Interviewer: How does a small helical protein grip a patch that is greasy in the middle and has charges nearby? The target is a GYD domain-containing protein from Trebonia sp., and the design is a 63-residue minibinder.

Target sequence: MSTYLYHLVQTPATLAKLIAAPEDRRQTIEPIYKAVGGSVLGFWYGVGGTDVYVLGDLPDDVVATALATRVTSSGAFSSVTTTKLLTVADMLTALGGSAATAAYRAPGEPA

Starting binder: SLMEEVRRMAEELKPDGNPAVDVILAVLEAMEMAEGYDPKKERRTLKTMKKYLEELLEERAKQ

The two are predicted to dock like this:
């Protein structure tokens, strides 16, 4: 289980359809996440209405990529960007690993 | 296999037009095409998909 942020840019055609028939897109996508063992943590629009941000948990990178590519292939968005996120705990673990590489000596440094 | 069971159930439900079923089919295809596919690693996800599809089939049968 990992946390992913999707950034989606709606096309003018998608916006025209939503103006004609408004819908709660968060309610539409929550069952999709549930079906693959994930959950939606947040759903926002950027001011101006073209940008969509979806934060959620998904089982792994393959599932997250399959979802992103399925959404991209729909043609509703001109851009779909996926960002895999680290927790604070993950970052602290990574920083601990960098400190452990203190055994790595740059050329010319004392032992 | 568990993957074959999930695919069969999803294909039966595909004509209903549920977007979650379309995503399940896309995920199954990605799992099958992945190099080094490991059904043990994907088992929990496949069981979750199966449970979701079983619930949809049960709801359809009540109607």
């Amino acid at each position: 289980m990992s946390t992913y942020l999707y950034h989606l840019v709606q096309t003018p055609a998608t916006l025209a359809k939503l103006i004609a028939a408004p819908e709660d897109r968060r309610q539409t996508i929550e069952p999709i996440y549930k079906a693959v063992g994930g959950s939606v943590l947040g759903f926002w629009y950027g001011v101006g209405g073209t940008d969509v941000y979806v934060l959620g948990d998904l089982p792994d990178d393959v599932v997250a990529t399959a979802l992103a590519t399925r959404v991209t292939s729909s043609g509703a968005f001109s851009s779909v960007t996926t960002t895999k996120l680290l927790t604070v705990a993950d970052m602290l673990t990574a920083l601990g690993g960098s400190a452990a590489t203190a055994a790595y000596r740059a050329p010319g440094e004392p032992a | 296999s568990l993957m074959e069971e999930v695919r069969r159930m999803a294909e039966e439900l595909k004509p209903d037009g549920n977007p979650a079923v379309d995503v399940i089919l896309a995920v199954l295809e990605a799992m099958e095409m992945a190099e080094g596919y490991d059904p043990k690693k994907e088992r929990r996800t496949l069981k979750t998909m199966k449970k979701y599809l079983e619930e949809l089939l049960e709801e359809r049968a009540k109607q």

Designer: It has to cover nonpolar surface without stranding charges away from water. The target's helices offer I32, V36, V62, V63 and L67 alongside the charged K34 and R70, and its loops add G37, P59 and D60. All structures and outcomes here are model predictions, so experiments might show something different.

Interviewer: What does D22V+A30W do in the binder's helix 2?

Designer: The starting design has no reliable placement on the target, so its contacts are unknown. This variant ranks lower. It too lacks a clear pose, and the two effects cannot be separated.

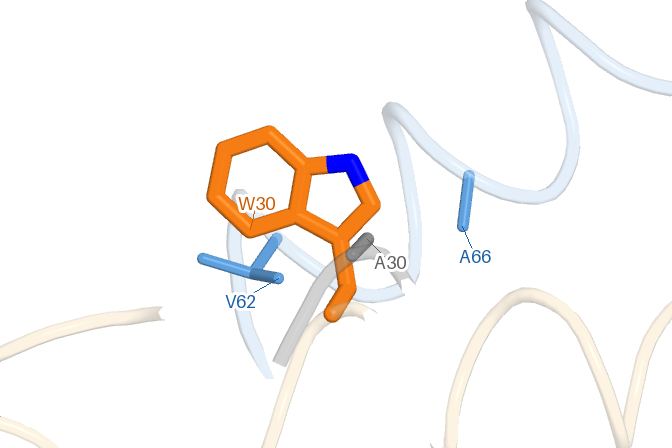
A30W near target V62 and A66, with the old side chain gray, the new one orange and target residues blue. The close-ups each come from a single predicted structure, whose polar contacts are dashed; only those that persist from model to model count as bonds in the text.

Interviewer: And M49I, in helix 3?

Designer: Swapping flexible methionine for branched isoleucine is expected to hurt. With neither version reliably docked, contacts cannot say why.

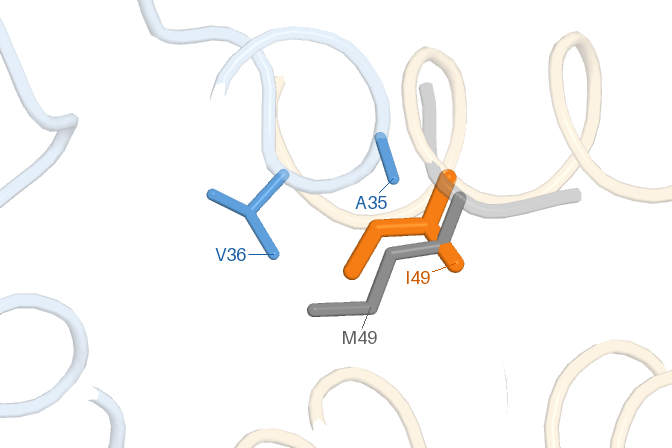
M49I beside target A35 and V36.

Interviewer: What about a longer side chain in helix 2, A26M?

Designer: It ranks about level with the start and is not kept. The binder's placement stays uncertain.

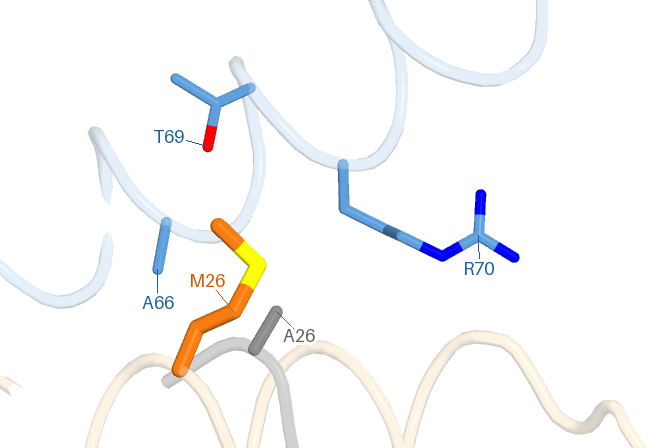
A26M with target A66, T69 and R70.

Interviewer: And a shorter one next door, V27A?

Designer: That is predicted to be tolerated, without a gain or a clear pose. The start remains the baseline.

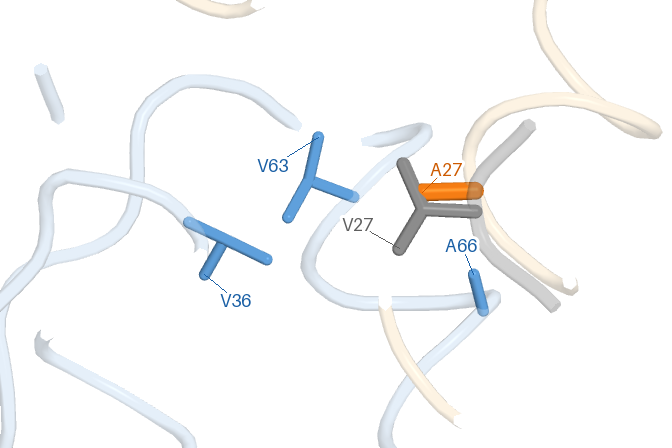
V27A with target V36, V63 and A66.

Interviewer: A20Y+A30L enlarges two alanines in helix 2. How does it fare?

Designer: It comes out behind in the prediction. The added bulk yields no dependable pose, and either mutation could be responsible.

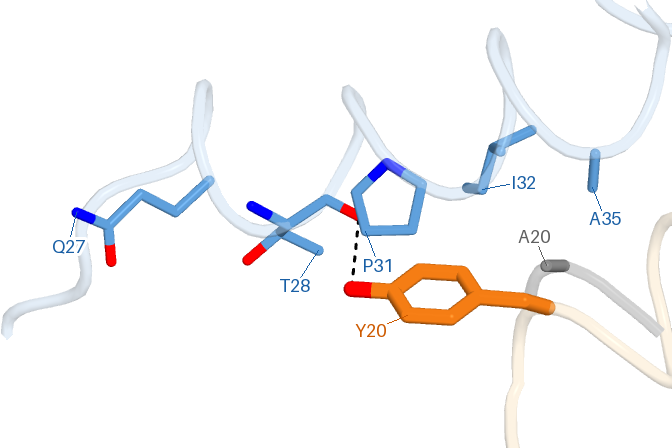
A20Y near target P31, I32 and A35.

Interviewer: What happens when I24G removes a side chain from that helix?

Designer: The variant ranks lower and remains unplaced. Glycine may weaken the helix as well as remove nonpolar surface.

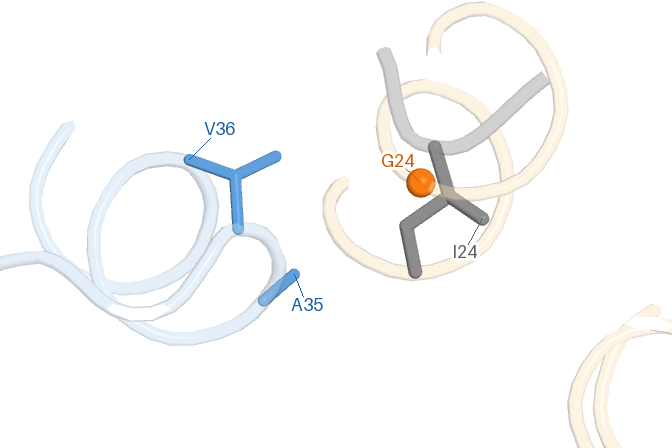
I24G beside target A35 and V36.

Interviewer: And V23F, one position earlier?

Designer: The valine has no assignable contacts. Phenylalanine comes out ahead in the prediction and enters the baseline. The binder now has a defined pose, with the ring against target I32, V36, V63, A66, L67 and R70. It probably reaches between these helical segments as valine cannot, burying enough nonpolar surface to anchor the binder.

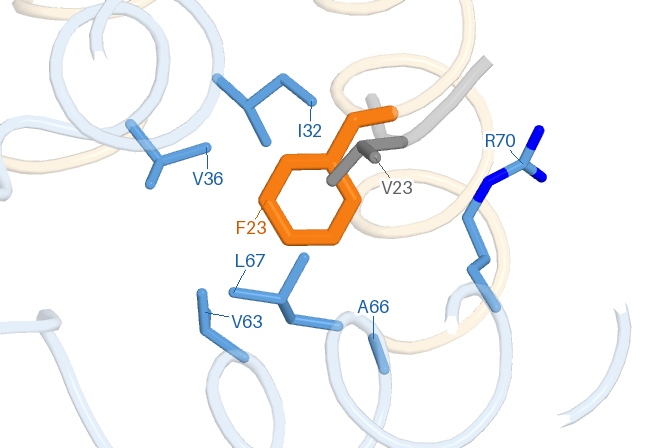
V23F among target I32, V36, V63, A66, L67 and R70.

Interviewer: How about A20L, a helical turn away?

Designer: Binder A20 only grazes target P31, I32 and A35. Leucine is predicted to be severely damaging. The pose becomes uncertain, suggesting that this light contact leaves little room for a larger residue.

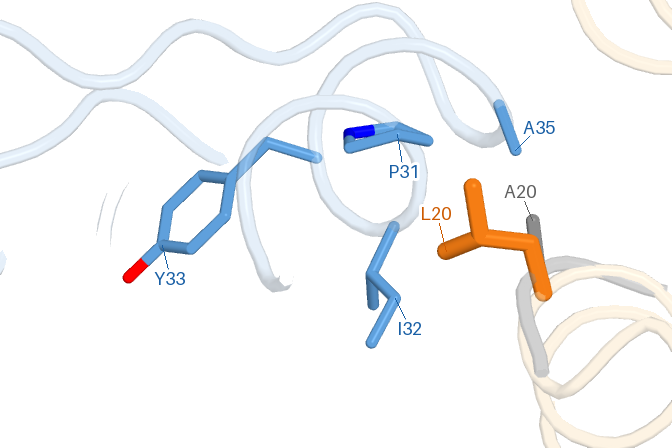
A20L laid onto the earlier design's pose, near target P31, I32, Y33 and A35.

Interviewer: What does V27E do?

Designer: Binder V27 rests against target V63. Glutamate ranks far lower, and no reliable pose remains. Burying a charge against nonpolar surface is the likely cost. Alanine's earlier tolerance here says little, since that binder has no settled interface.

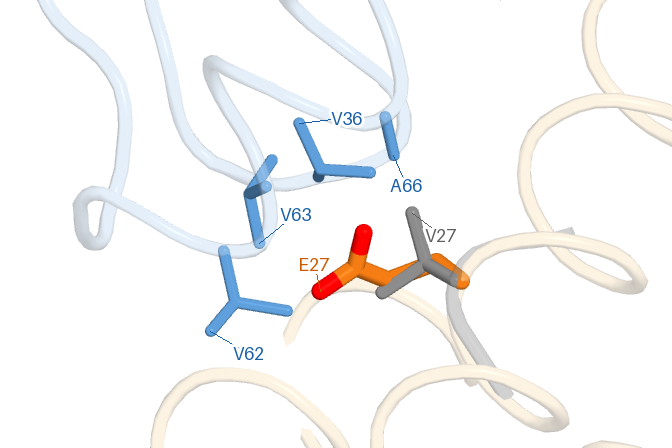
V27E with target V36, V62, V63 and A66.

Interviewer: And T48N, in helix 3?

Designer: The threonine touches target V36 and G37. Asparagine is expected to help, and joins V23F in the baseline. It keeps only the G37 contact. An amide may suit the backbone of that loop, but the contacts do not explain the gain.

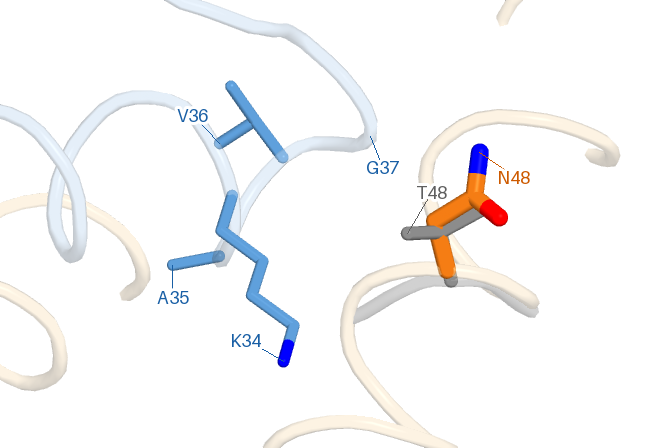
T48N beside target K34, A35, V36 and G37.

Interviewer: What about I24A, back in helix 2?

Designer: Binder I24 lies against target A35. Alanine comes out behind in the prediction. It still touches A35, but the interface shifts. Binder V27 gains target V36, binder Y52 gains target P31, and binder N48 hydrogen-bonds to the target's G37 backbone. Meanwhile binder P19 leaves target I32, and binder F23 and A26 leave target R70. Isoleucine's bulk may set how the helix sits, and new contacts need not mean a better design.

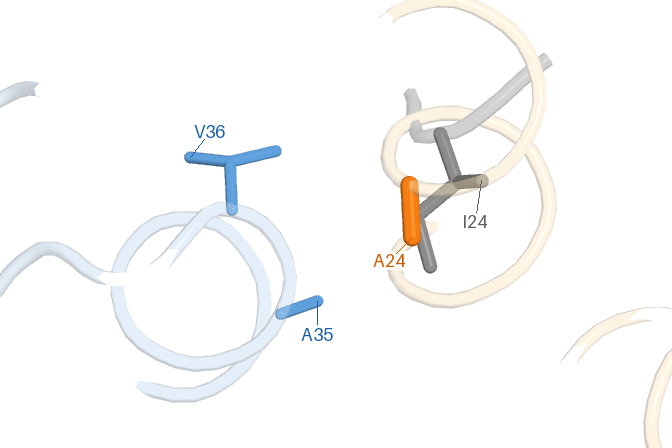
I24A with target A35 and V36.

Interviewer: Y37F removes a hydroxyl from a binder loop. What follows?

Designer: The tyrosine leans on target D60 and V62. The ranking is essentially unchanged, so tyrosine stays. Phenylalanine makes no lasting target contact, which suggests this contact contributes little at this stage.

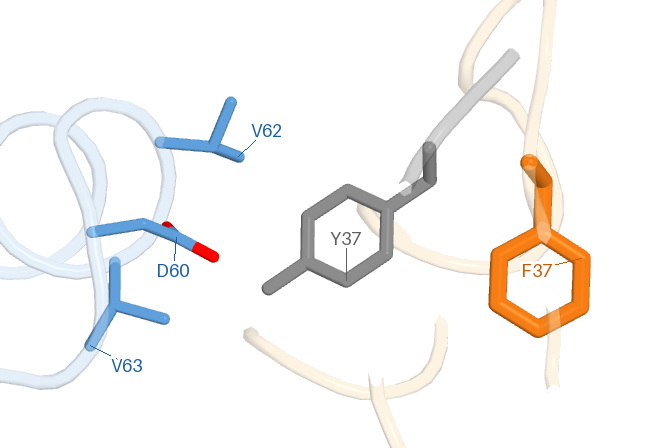
Y37F near target D60, V62 and V63.

Interviewer: And P19S+I24V, both in helix 2?

Designer: Binder P19 meets target I32, and binder I24 meets target A35. The pair is predicted to be tolerated, but is not adopted. Both contacts persist. Valine may retain enough branched bulk where alanine and glycine do not, although it is not tested alone.

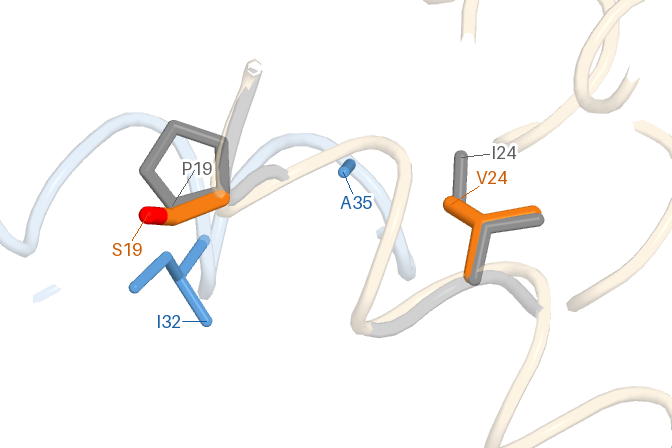
P19S+I24V with target I32 and A35.

Interviewer: What does N48Y+M49F do in helix 3?

Designer: Binder N48 sits against target G37, and binder M49 against target V36. This variant is expected to hurt badly. Its placement is unreliable, perhaps because two rings crowd a close approach to the target, but neither can be blamed individually.

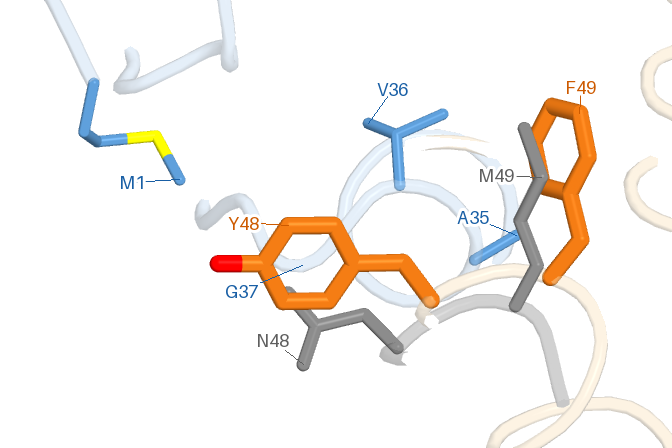
N48Y+M49F near target M1, A35, V36 and G37.

Interviewer: Further along that helix, how does Y52M fare?

Designer: The tyrosine covers target K34 and A35. Methionine falls far behind in the prediction, with no dependable pose. A flexible chain may be a poor substitute for a broad, rigid ring on this surface.

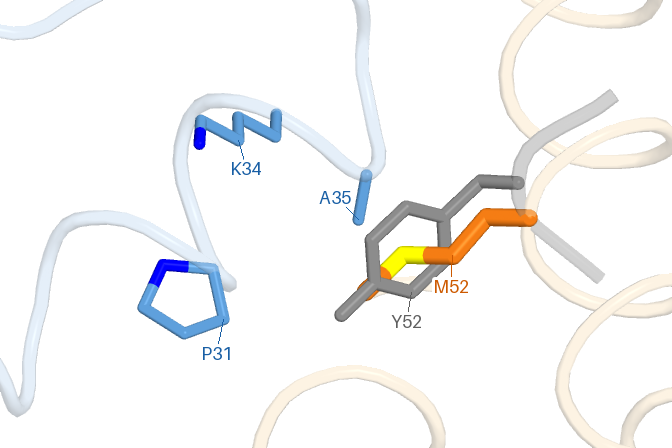
Y52M beside target P31, K34 and A35.

Interviewer: What about F23W?

Designer: Binder F23 nestles among target I32, V36, V63, A66, L67 and R70. Tryptophan is predicted to be highly damaging, and the binder loses its defined placement. With valine also ranking below phenylalanine, the pocket seems to need filling while having a firm limit on size or shape.

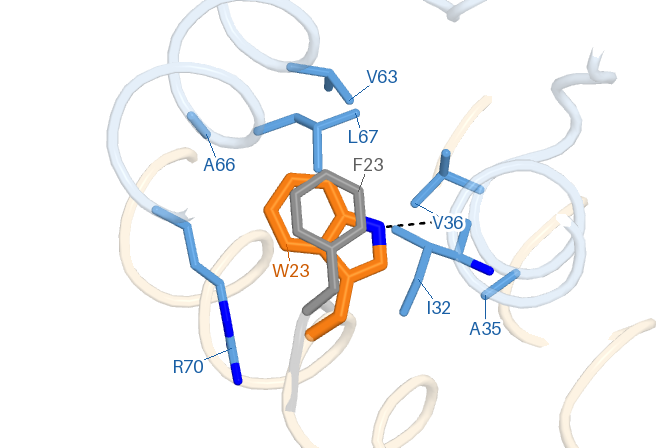
F23W among target I32, V36, V63, A66, L67 and R70.

Interviewer: And K41E+T45M, in helix 3?

Designer: Binder K41 brushes target P59 and D60, while binder T45 contacts P59. The pair ranks lower. Glutamate keeps the glancing contacts and methionine adds target V63, but binder M49 loses target V36. Repulsion from D60 or disturbed packing could each explain it.

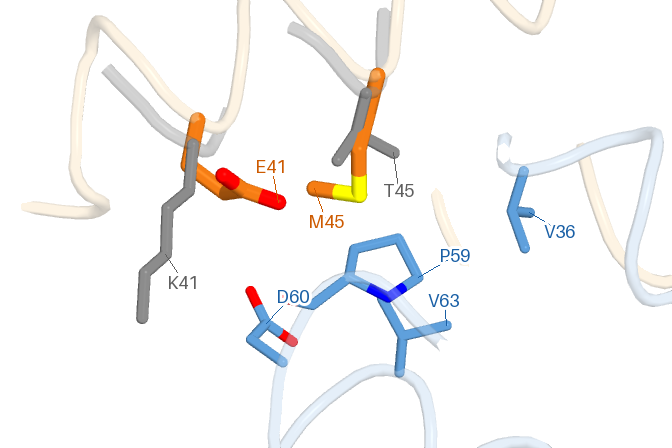
K41E+T45M with target V36, P59, D60 and V63.

Interviewer: What happens with Y52F?

Designer: The tyrosine, again, lies over target K34 and A35. Phenylalanine is predicted to be advantageous and is carried forward. It keeps those contacts and adds target P31. Together with the methionine result, this suggests that the ring matters and settles better without its hydroxyl.

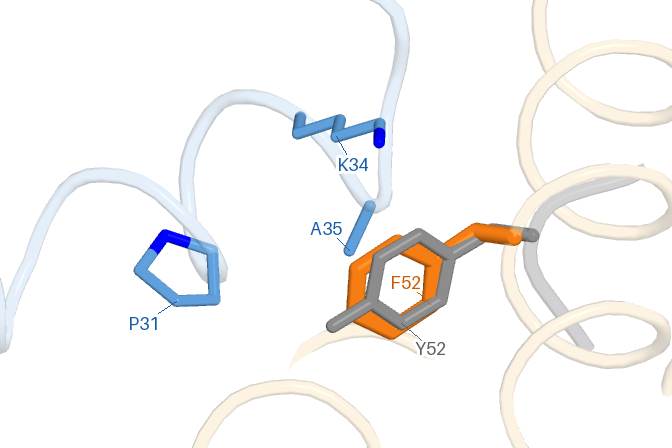
Y52F with target P31, K34 and A35.

Interviewer: And A26D+E42K?

Designer: Binder A26, in helix 2, touches target R70, while binder E42, in helix 3, has no consistent partner on the target. The variant ranks higher and becomes the baseline. D26 forms a salt bridge with R70, which no longer touches binder F23, and K42 makes no steady target contact. The bridge is a plausible cause, especially as uncharged methionine at 26 makes no difference in the starting design, but neither mutation is tested alone.

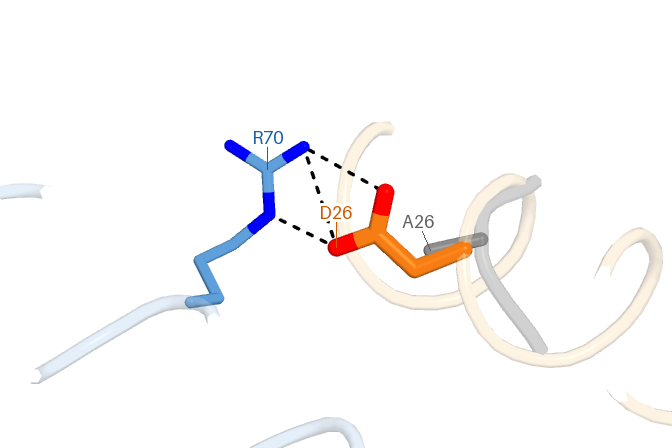
A26D beside target R70.

Interviewer: Which design is best overall?

Designer: The one carrying V23F+A26D+E42K+T48N+Y52F. It ranks far higher than the start and has a confidently predicted interface.

Its sequence is: SLMEEVRRMAEELKPDGNPAVDFILDVLEAMEMAEGYDPKKKRRTLKNMKKFLEELLEERAKQ

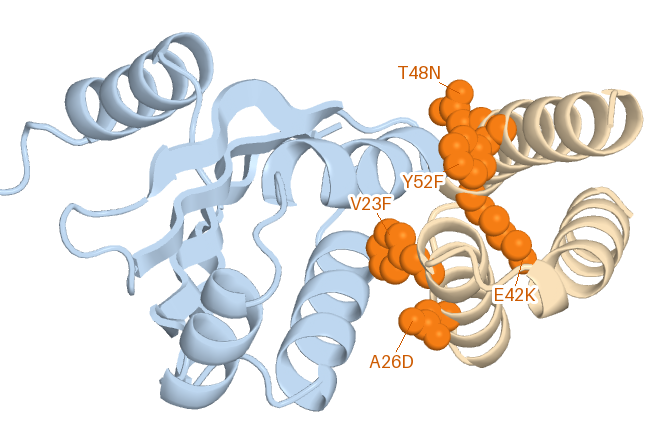
The final complex, with the target pale blue, the binder pale orange and side chains that differ from the start as orange spheres.

Interviewer: So what does this target want from a binder?

Designer: The predictions favor a closely fitted nonpolar center. Binder position 23 takes phenylalanine, against target I32, V36, V63, A66 and L67, and another phenylalanine at 52 covers target P31, K34 and A35. Around them, the favored binder residues are a small alanine at 20 by target P31 and I32, a branched nonpolar residue at 24 on target A35, and valine at 27 on target V63.

At the edges, the predictions favor polar partners: asparagine at binder 48 beside target G37, and probably aspartate at 26 facing target R70. In the final model, binder E55 also forms a salt bridge with target K34, though no variant tests it, and binder Y37 hydrogen-bonds to target D60, though losing that hydroxyl is tolerated earlier.

They disfavor oversized residues at binder 20 and 23, negative charge at 27, alanine or glycine at 24, paired aromatics at 48 and 49, and a flexible chain in place of the ring at 52.